# Shaping a minibinder for the PTS transporter subunit EIIB

How does a small protein cover a surface that is part polar, part greasy? This site on the PTS transporter subunit EIIB from Bacillales puts loop threonines and a charged arginine near a histidine and a methionine. A binder has to bury the nonpolar surface while replacing the hydrogen bonds that polar groups lose when water leaves.

The target sequence: KKGGTASSEQPKSTVNEYDDKAAYYLKGLGSKENIKDVTNCTTRLRLTVNDESKVQDSSYFTHNQMAHGLVKSGKSVQVVVGMSVSQVREAFEHLVYEEER

The starting 73-residue minibinder: NLLLRRAINKQLPGFSARQKEFYFRRMVRKYNAFIKEQGREPTMKDAILFLFDAIDEAAEAGEGFASPAAANQ

A model of the two together, with the target as the first chain:
Amino acid sequence: KKGGTASSEQPKSTVNEYDDKAAYYLKGLGSKENIKDVTNCTTRLRLTVNDESKVQDSSYFTHNQMAHGLVKSGKSVQVVVGMSVSQVREAFEHLVYEEER
Amino acid sequence: NLLLRRAINKQLPGFSARQKEFYFRRMVRKYNAFIKEQGREPTMKDAILFLFDAIDEAAEAGEGFASPAAANQ
């Protein structure tokens, strides 16, 4: 945002890989309305979704090395994030709960 | 097993050699089982999943390591 002659609020002010991954995963999980619960283990986001048919397949999540895999069992979904899962979860939860503003 | 070591070094760059060996031994078992069960060589993607499975399983068992940089000291 150079110059400021046009108030452009393009990309987020915090640019990092965690925000990018969180947004990408959320889109593939059917957007925030489809997210019932979020937690994590050491390498994986563990989610419960409302409508499992809105969850993309594992090739979506592994595209461009965004995730290392996807495991799905009914409405339970695990995104294999890797060692950055805590940072990604924080960004992900921010996206899911931002409506409260 | 060069593939498994590459996966470890890529995903755990700050871990000690001892920490990496802990996961490597577990990955070797998963590698051998994979070949028996699938009848093909694992790819890098498979090896990375072996690693993360080993990490998660160790954490469930109260073993393993959080991160070399996770210490809040």
């Amino acid at each position: 945002k150079k110059g400021g002659t046009a108030s452009s609020e393009q990309p987020k002010s915090t640019v990092n890989e965690y925000d990018d991954k969180a947004a990408y995963y959320l889109k593939g999980l059917g957007s925030k309305e489809n997210i019932k619960d979020v937690t994590n283990c050491t390498t994986r986001l563990r989610l419960t979704v409302n409508d499992e048919s809105k969850v993309q397949d594992s090739s979506y999540f592994t595209h461009n090395q965004m995730a290392h895999g996807l495991v799905k069992s009914g409405k339970s979904v695990q995104v294999v994030v890797g060692m950055s899962v805590s940072q990604v979860r924080e960004a992900f939860e921010h996206l899911v709960y931002e409506e409260e503003r | 097993n060069l593939l498994l070591r590459r996966a470890i070094n890529k995903q755990l760059p700050g871990f000690s050699a001892r920490q990496k060996e802990f996961y490597f031994r577990r990955m070797v078992r998963k590698y051998n089982a994979f070949i028996k069960e699938q009848g093909r060589e694992p790819t890098m993607k498979d090896a990375i999943l072996f690693l993360f499975d080993a990490i998660d399983e160790a954490a469930e068992a109260g073993e393993g390591f959080a991160s070399p940089a996770a210490a809040n000291q």

The binder's third helix lies against target Thr42, Thr43, Arg44, His68, Gly82 and Met83. Each step mutates the binder and is compared with the reference, the best design so far. However plausible they look, all structures and outcomes here are computed, not measured.

## Step 1: L12M, F15H and D53T

In a binder loop, Leu12 rests on target Met83 and Phe15 grazes it. On helix 3, Asp53 forms a salt bridge with target Arg44. Together, these mutations are predicted to make the binder less potent than the reference.

Met12 and His15 lose steady contact, while Thr53 holds the arginine by a hydrogen bond. Lost packing or lost charge pairing could be responsible.

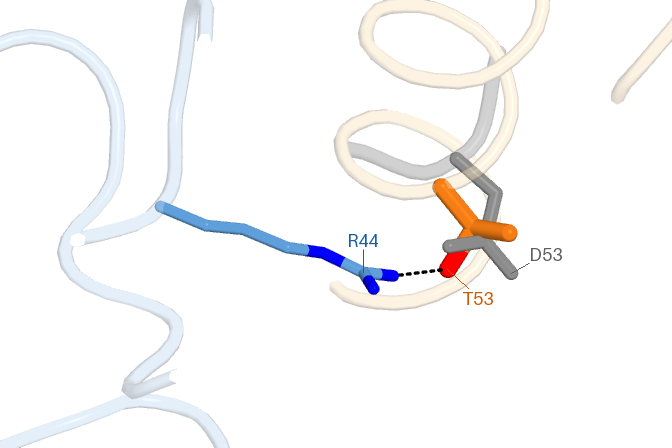
D53T beside target Arg44, with the old side chain gray, the new one orange and the target blue. Here and below, any dashes link polar atoms that lie close in one sampled model; the text counts only contacts that most of the models share.

## Step 2: I55L, A59D and S67N

On helix 3, Ile55 sits against target Thr42 and Thr43, and Ala59 just reaches Thr42. Loop residue Ser67 has no lasting contact. In the model, this variant performs better than the reference and replaces it.

Leu55 now meets target Thr43 and Met83, Asp59 hydrogen-bonds to target Thr42, and Asn67 brushes the methionine. Giving a threonine hydroxyl a carboxylate partner plausibly helps, though the mutations share the credit.

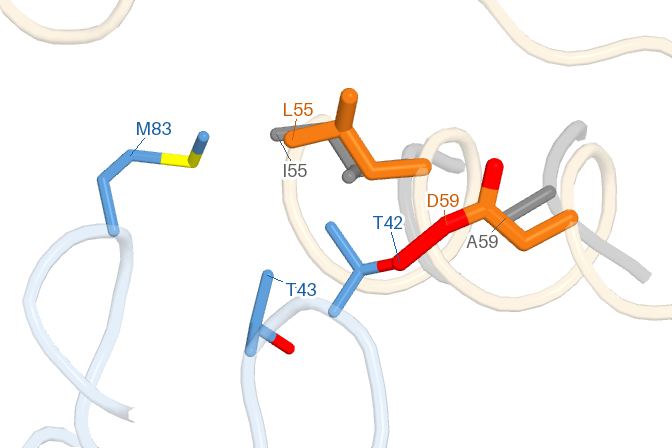
I55L and A59D with target Thr42, Thr43 and Met83.

## Step 3: L55N, D56F and N67V

Leu55 touches target Thr43 and Met83, and Asn67 skims the latter. Asp56, on helix 3, hydrogen-bonds to the target's Thr42 and Thr43 backbone and Thr43 side chain, and pairs with its Arg44. These mutations presumably make the binder far inferior to the reference.

No reliable bound arrangement emerges. A phenyl ring cannot reproduce the aspartate's bonds, but the other changes may also contribute.

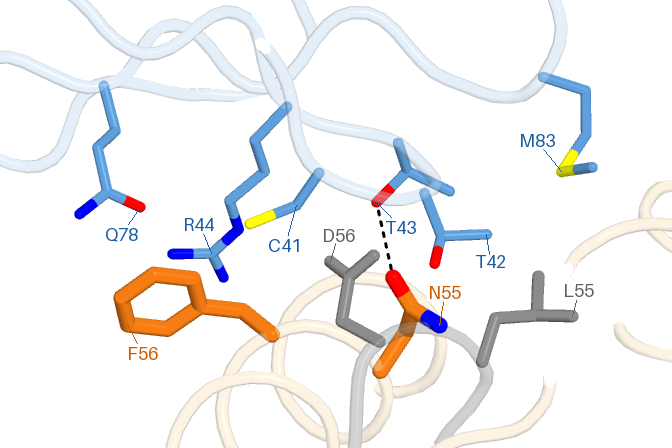
D56F and L55N among target Cys41, Thr42, Thr43, Arg44 and Met83.

## Step 4: Q11W, F52V and D56H

Gln11, on helix 1, grazes target Met83. Phe52, on helix 3, spans target Thr43, His68, Gly82 and Met83, while Asp56 grips the target's threonine loop. This combination is predicted to hinder binding severely.

The model cannot place the binder with confidence. Valine probably leaves a gap where the ring sat, and histidine lacks the aspartate's negative charge.

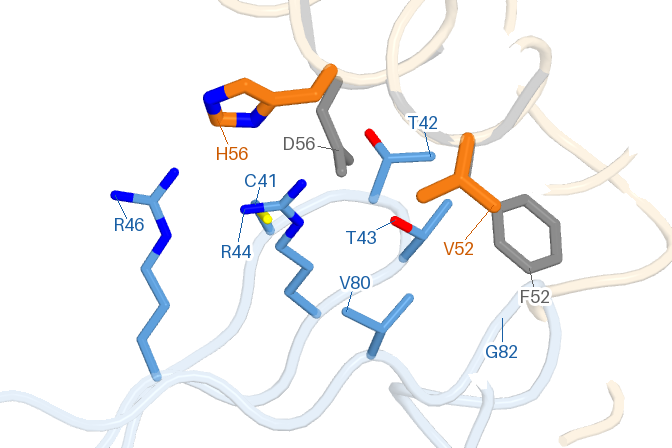
D56H and F52V, overlaid on the reference pose, near target Thr42, Thr43, Arg44 and Gly82.

## Step 5: D56L

Only Asp56 changes. Besides its hydrogen bonds and salt bridge, it rests against target Cys41 and Thr43. The binder with D56L is a far weaker predicted hit than the reference.

Leu56 keeps only the cysteine contact, and binder Leu55 loses target Thr43. Leucine branches much as aspartate does, so the loss points to chemistry more than shape: a carboxylate can accept hydrogen bonds from backbone NH groups while attracting an arginine.

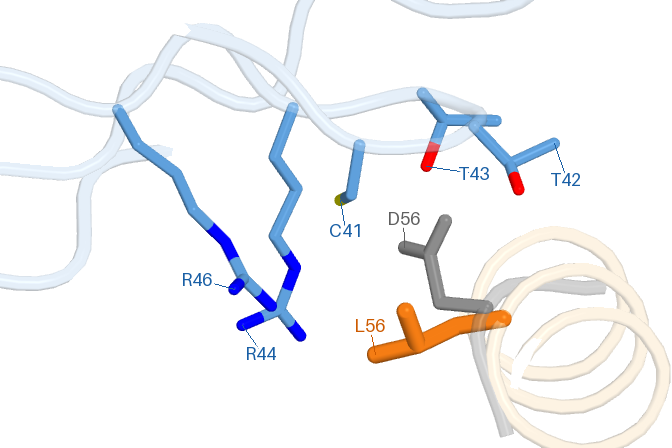
D56L with target Cys41, Thr42, Thr43, Arg44 and Arg46.

## Step 6: Q11H, L55R and E60D

Gln11 lightly touches target Met83, Leu55 lies against target Thr43 and Met83, and Glu60 on helix 3 has no steady partner. This variant is expected to bind far less tightly than the reference.

It has no dependable pose. A long, charged arginine may fit poorly in the leucine's place, although that change is not isolated.

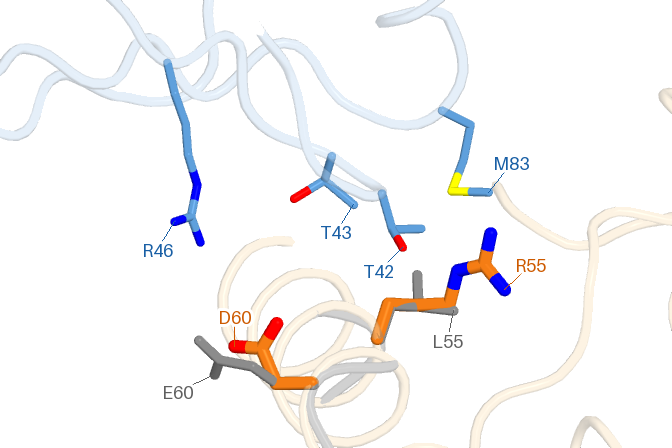
L55R and E60D, overlaid on the reference pose, with target Thr42, Thr43, Arg46 and Met83.

## Step 7: I48A, D56T and N67R

Ile48, on helix 3, leans on target His68, Asp56 bonds to the target's threonine loop, and Asn67 skims target Met83. The model suggests these mutations render the binder much less potent than the reference.

Its placement becomes uncertain. Threonine is polar but uncharged, so it is probably a poor substitute for aspartate, and alanine offers the histidine less surface.

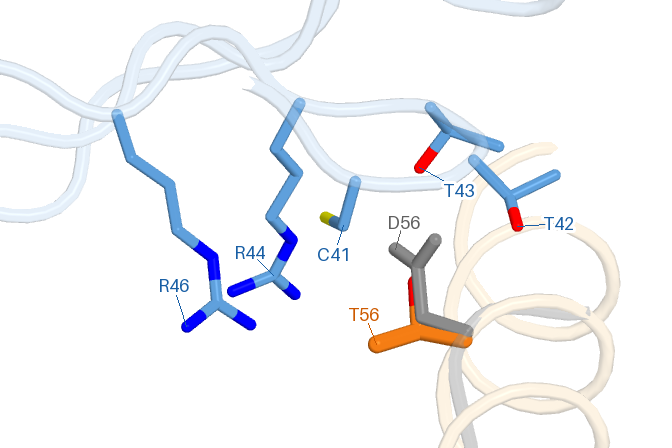
D56T, overlaid on the reference pose, beside target Cys41, Thr42, Thr43 and Arg44.

## Step 8: L55Q and N67Y

Leu55 nestles against target Thr43 and Met83, with Asn67 at the methionine's edge. The modelled variant performs far worse than the reference.

No convincing complex forms, even with binder Asp56 intact. Together with the asparagine and arginine variants, this suggests position 55 prefers a nonpolar side chain, though the bulky Tyr67 could also interfere.

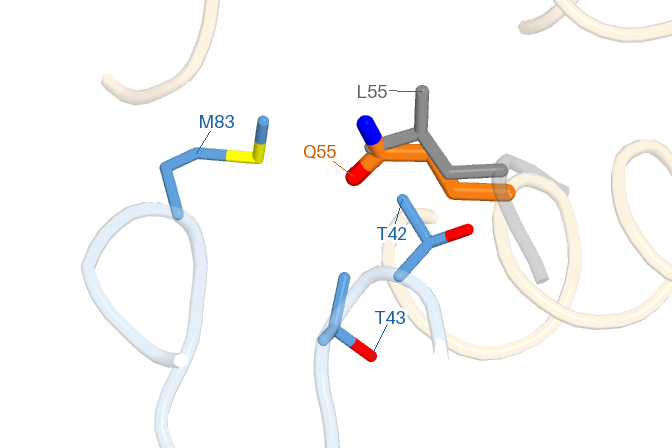
L55Q next to target Thr42, Thr43 and Met83.

## Step 9: I48E, F52I and D53E

Ile48 and Phe52 both contact target His68, the ring also covering target Thr43, Gly82 and Met83. Asp53 pairs with target Arg44. In predicted binding, these mutations leave the binder far inferior to the reference.

The pose is too uncertain to read contacts from. As in step 4, losing the ring is a suspect, but so are the new charge at 48 and the longer acid at 53.

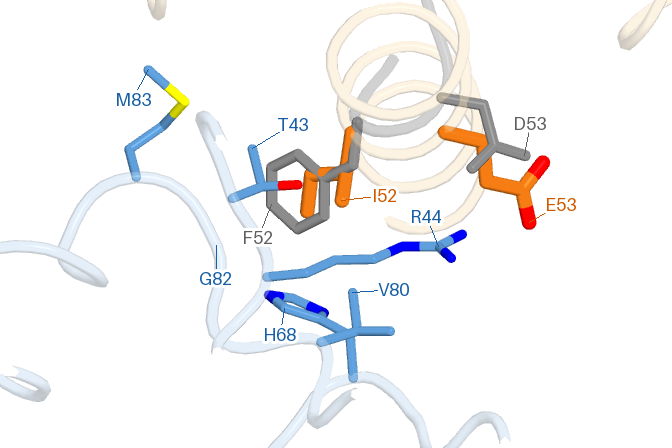
F52I and D53E with target Thr43, Arg44, His68, Gly82 and Met83.

## Step 10: G14R and L49R

Loop residue Gly14 has no steady contact, while Leu49, on helix 3, rests on target His68. The pair is predicted to help binding, and both mutations enter the reference.

Arg49 hydrogen-bonds to the backbone of target His68 and lies along target Val80. Arg14 finds no partner, and binder Glu60 gains a salt bridge with target Arg46. These gains apparently outweigh having Arg49 near the target's like-charged Arg44.

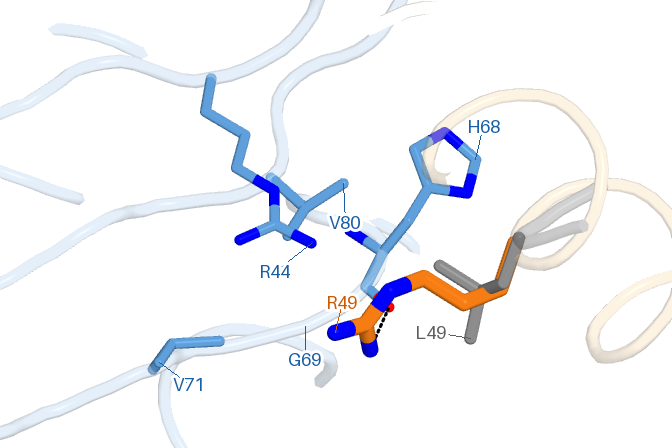
L49R among target Arg44, His68, Gly69, Val71 and Val80.

## Step 11: R49Q

Arg49 reaches the target's His68 backbone and Val80, close to the positive charge of its Arg44. With R49Q, the binder is a much weaker computed hit than the reference.

Gln49 only grazes those residues, and binder Asp59 loses its hydrogen bond to target Thr42. Arginine's reach and hydrogen bonding seem to matter more than relief from charge repulsion.

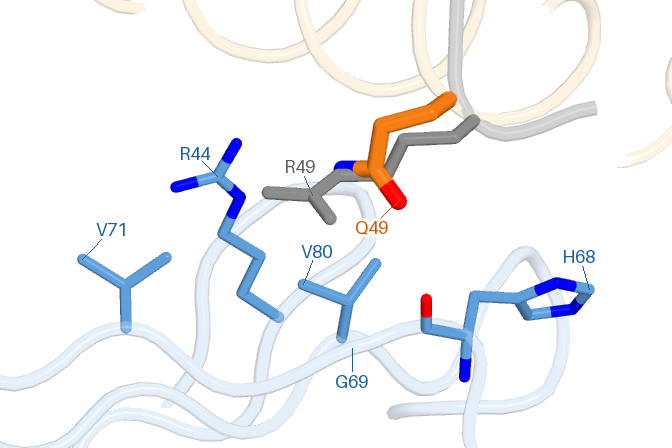
R49Q among target Arg44, His68, Gly69, Val71 and Val80.

## Step 12: Q11K

Gln11 sits at the rim of the interface, just touching target Met83. Taken alone, Q11K is expected to make the binder hold the target less tightly than the reference does.

Lys11 still grazes the methionine, but binder Leu12 and Ile48 lose their contacts with target Met83 and His68, respectively. The cost may be indirect, through a shift in how the binder sits.

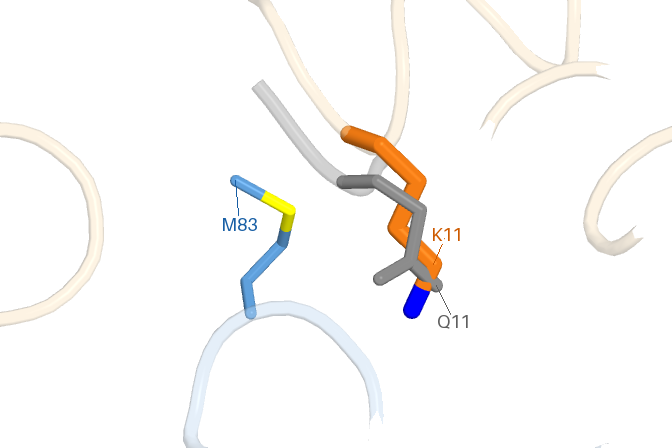
Q11K near target Met83.

## Step 13: Y31E

Tyr31, on helix 2, makes no lasting contact with the target. Y31E is predicted to render the binder more potent than the reference, and it is carried forward.

Glu31 has no steady target partner either, so the contacts do not explain the gain.

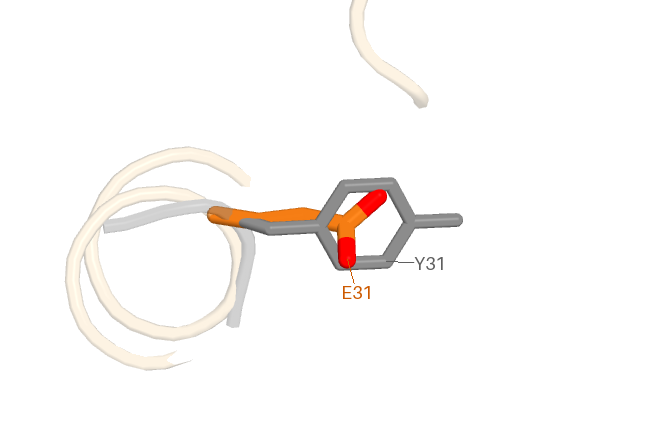
Y31E, with no target residue close enough to draw.

## Step 14: Q11E, A66G and A69E

Gln11 skims target Met83. In the loop after helix 3, Ala66 brushes target Thr42 and Ala69 has no stable contact. In the model, this variant outperforms the reference and takes its place.

Glu11 and Gly66 keep their glancing contacts. Glu69 settles on target Met83 and makes a backbone hydrogen bond to target Gln87. Binder Asn67 now bonds to the backbone of target Thr42 and Met83, and binder Asp59 presses against that threonine. Glycine's flexibility may let the loop fold onto the target, but no mutation is isolated.

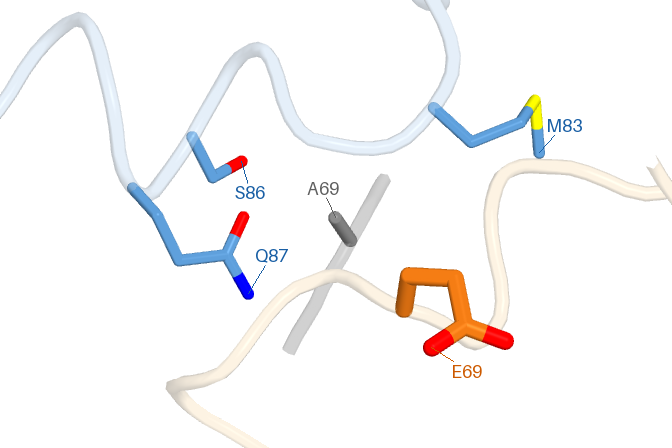
A69E with target Met83, Ser86 and Gln87.

## Step 15: F52Y and D53Y

Phe52 is surrounded by target Thr43, His68, Val80, Gly82 and Met83, and Asp53 pairs with target Arg44. The two tyrosines presumably make the binder far inferior to the reference.

The model finds no trustworthy pose. An added hydroxyl may crowd the ring's seat, while Tyr53 cannot form the salt bridge. Either could account for the drop.

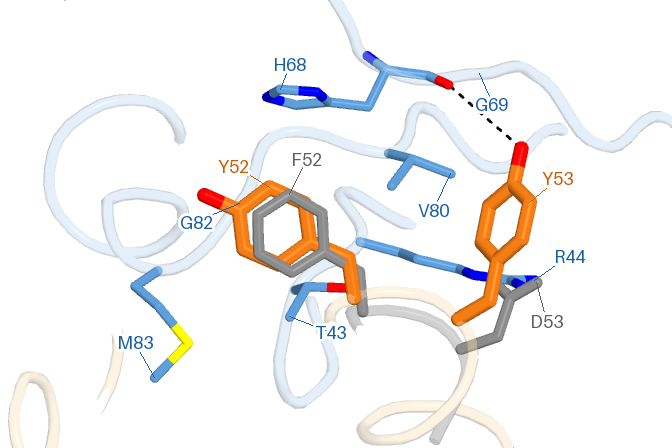
F52Y and D53Y among target Thr43, Arg44, His68, Val80 and Met83.

## Step 16: D56R

Asp56 still hydrogen-bonds to target Thr42 and Thr43 and pairs with target Arg44. Reversing its charge is predicted to hinder binding greatly.

No clear docking arrangement survives. Arginine likely repels target Arg44 and offers hydrogen-bond donors where acceptors are needed, consistent with every other replacement at 56.

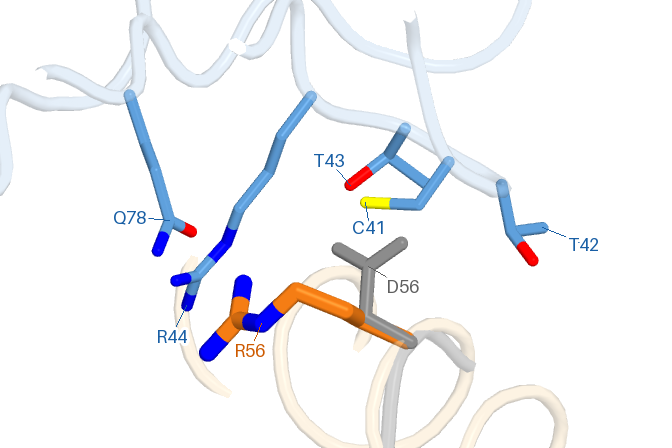
D56R, overlaid on the reference pose, beside target Cys41, Thr42, Thr43 and Arg44.

## Step 17: L55N, D59S and N67M

Leu55 rests on target Thr43, Asp59 bonds to target Thr42, and Asn67 bridges the backbone of target Thr42 and Met83. With these mutations, the binder is a far weaker predicted hit than the reference.

Its position is unresolved. Methionine cannot replace asparagine's amide, serine is shorter than aspartate, and position 55 again turns polar, so several losses may add up.

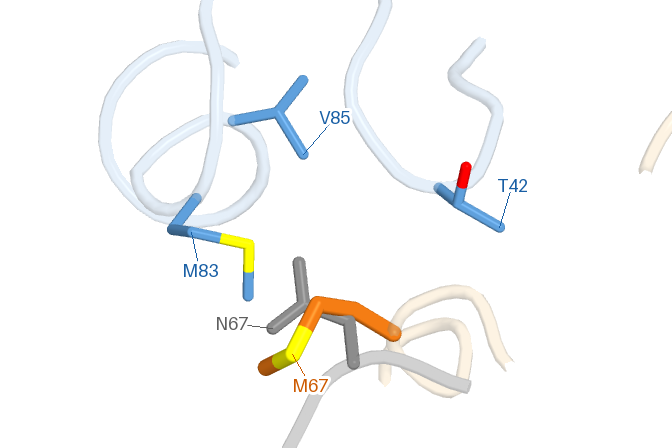
N67M near target Thr42, Met83 and Val85.

## Step 18: K10M

Lys10, on helix 1, has no regular contact with the target. By prediction, the K10M variant may well bind about as tightly as the reference, which stays unchanged.

Met10 also finds no partner, which probably explains the indifference.

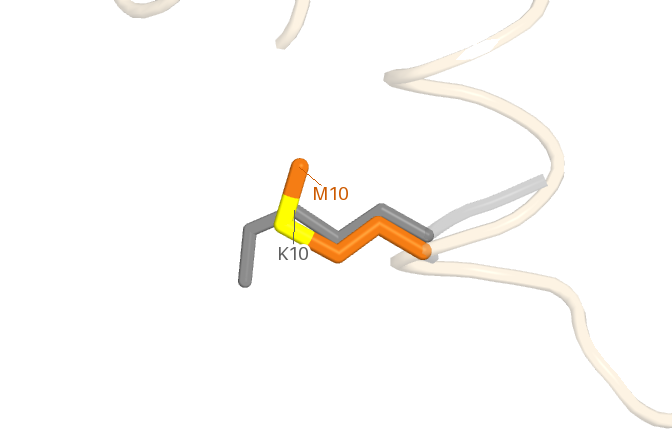
K10M, with no target residue near enough to show.

## Step 19: P13A, N67D and E69H

Loop residue Pro13 has no steady contact. Asn67 bonds to the backbone of target Thr42 and Met83, and Glu69 meets target Met83 and Gln87. The computed variant performs far worse than the reference.

None of the new residues holds the target, and binder Asp59 no longer presses against target Thr42. Aspartate lacks asparagine's side-chain hydrogen-bond donor, which may help release the loop, though the other mutations could share the blame.

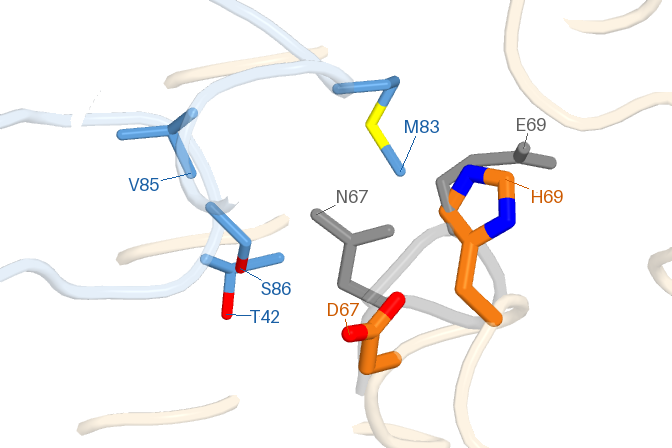
N67D and E69H with target Thr42, Met83, Val85 and Ser86.

## The resulting design

The best design is the step 14 variant, predicted to bind far better than the start and with a confidently modelled interface. It carries Q11E, G14R, Y31E, L49R, I55L, A59D, A66G, S67N and A69E.

Its sequence: NLLLRRAINKELPRFSARQKEFYFRRMVRKENAFIKEQGREPTMKDAIRFLFDALDEADEAGEGFGNPEAANQ

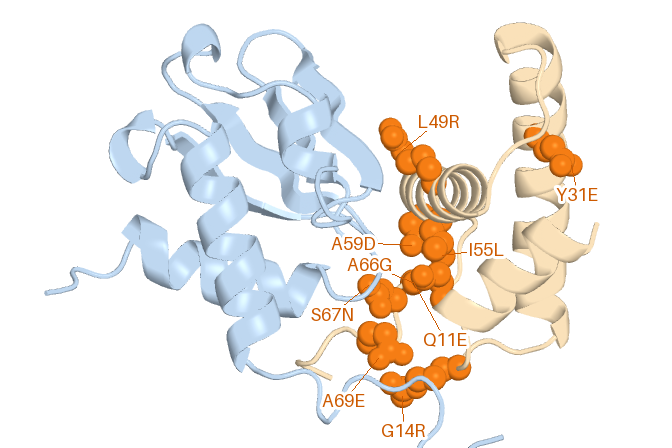
The whole final complex, with the target pale blue, the binder pale orange and side chains that differ from the start as orange spheres.

## What this target wants

The predictions favor a helix that combines well-placed acids with nonpolar packing. The clearest requirements are aspartate at binder position 56, facing target Thr42, Thr43 and Arg44, and arginine at 49, reaching the target's His68 backbone and Val80. Single mutations support both.

With less certainty, because the evidence comes from grouped mutations, they favor phenylalanine at binder position 52, leucine at 55, and aspartates at 53 and 59 for target Arg44 and Thr42. Binder Leu12 and Ile48 add nonpolar cover for target Met83 and His68. Beyond helix 3, Asn67 supplies an amide for the target's backbone, and Glu69 extends the interface to target Gln87.

By the same predictions, a design should avoid replacing Asp56, shortening Arg49 to glutamine or putting lysine at 11. It should probably also avoid polar side chains at 55, changes to the ring at 52 and loss of the amide at 67.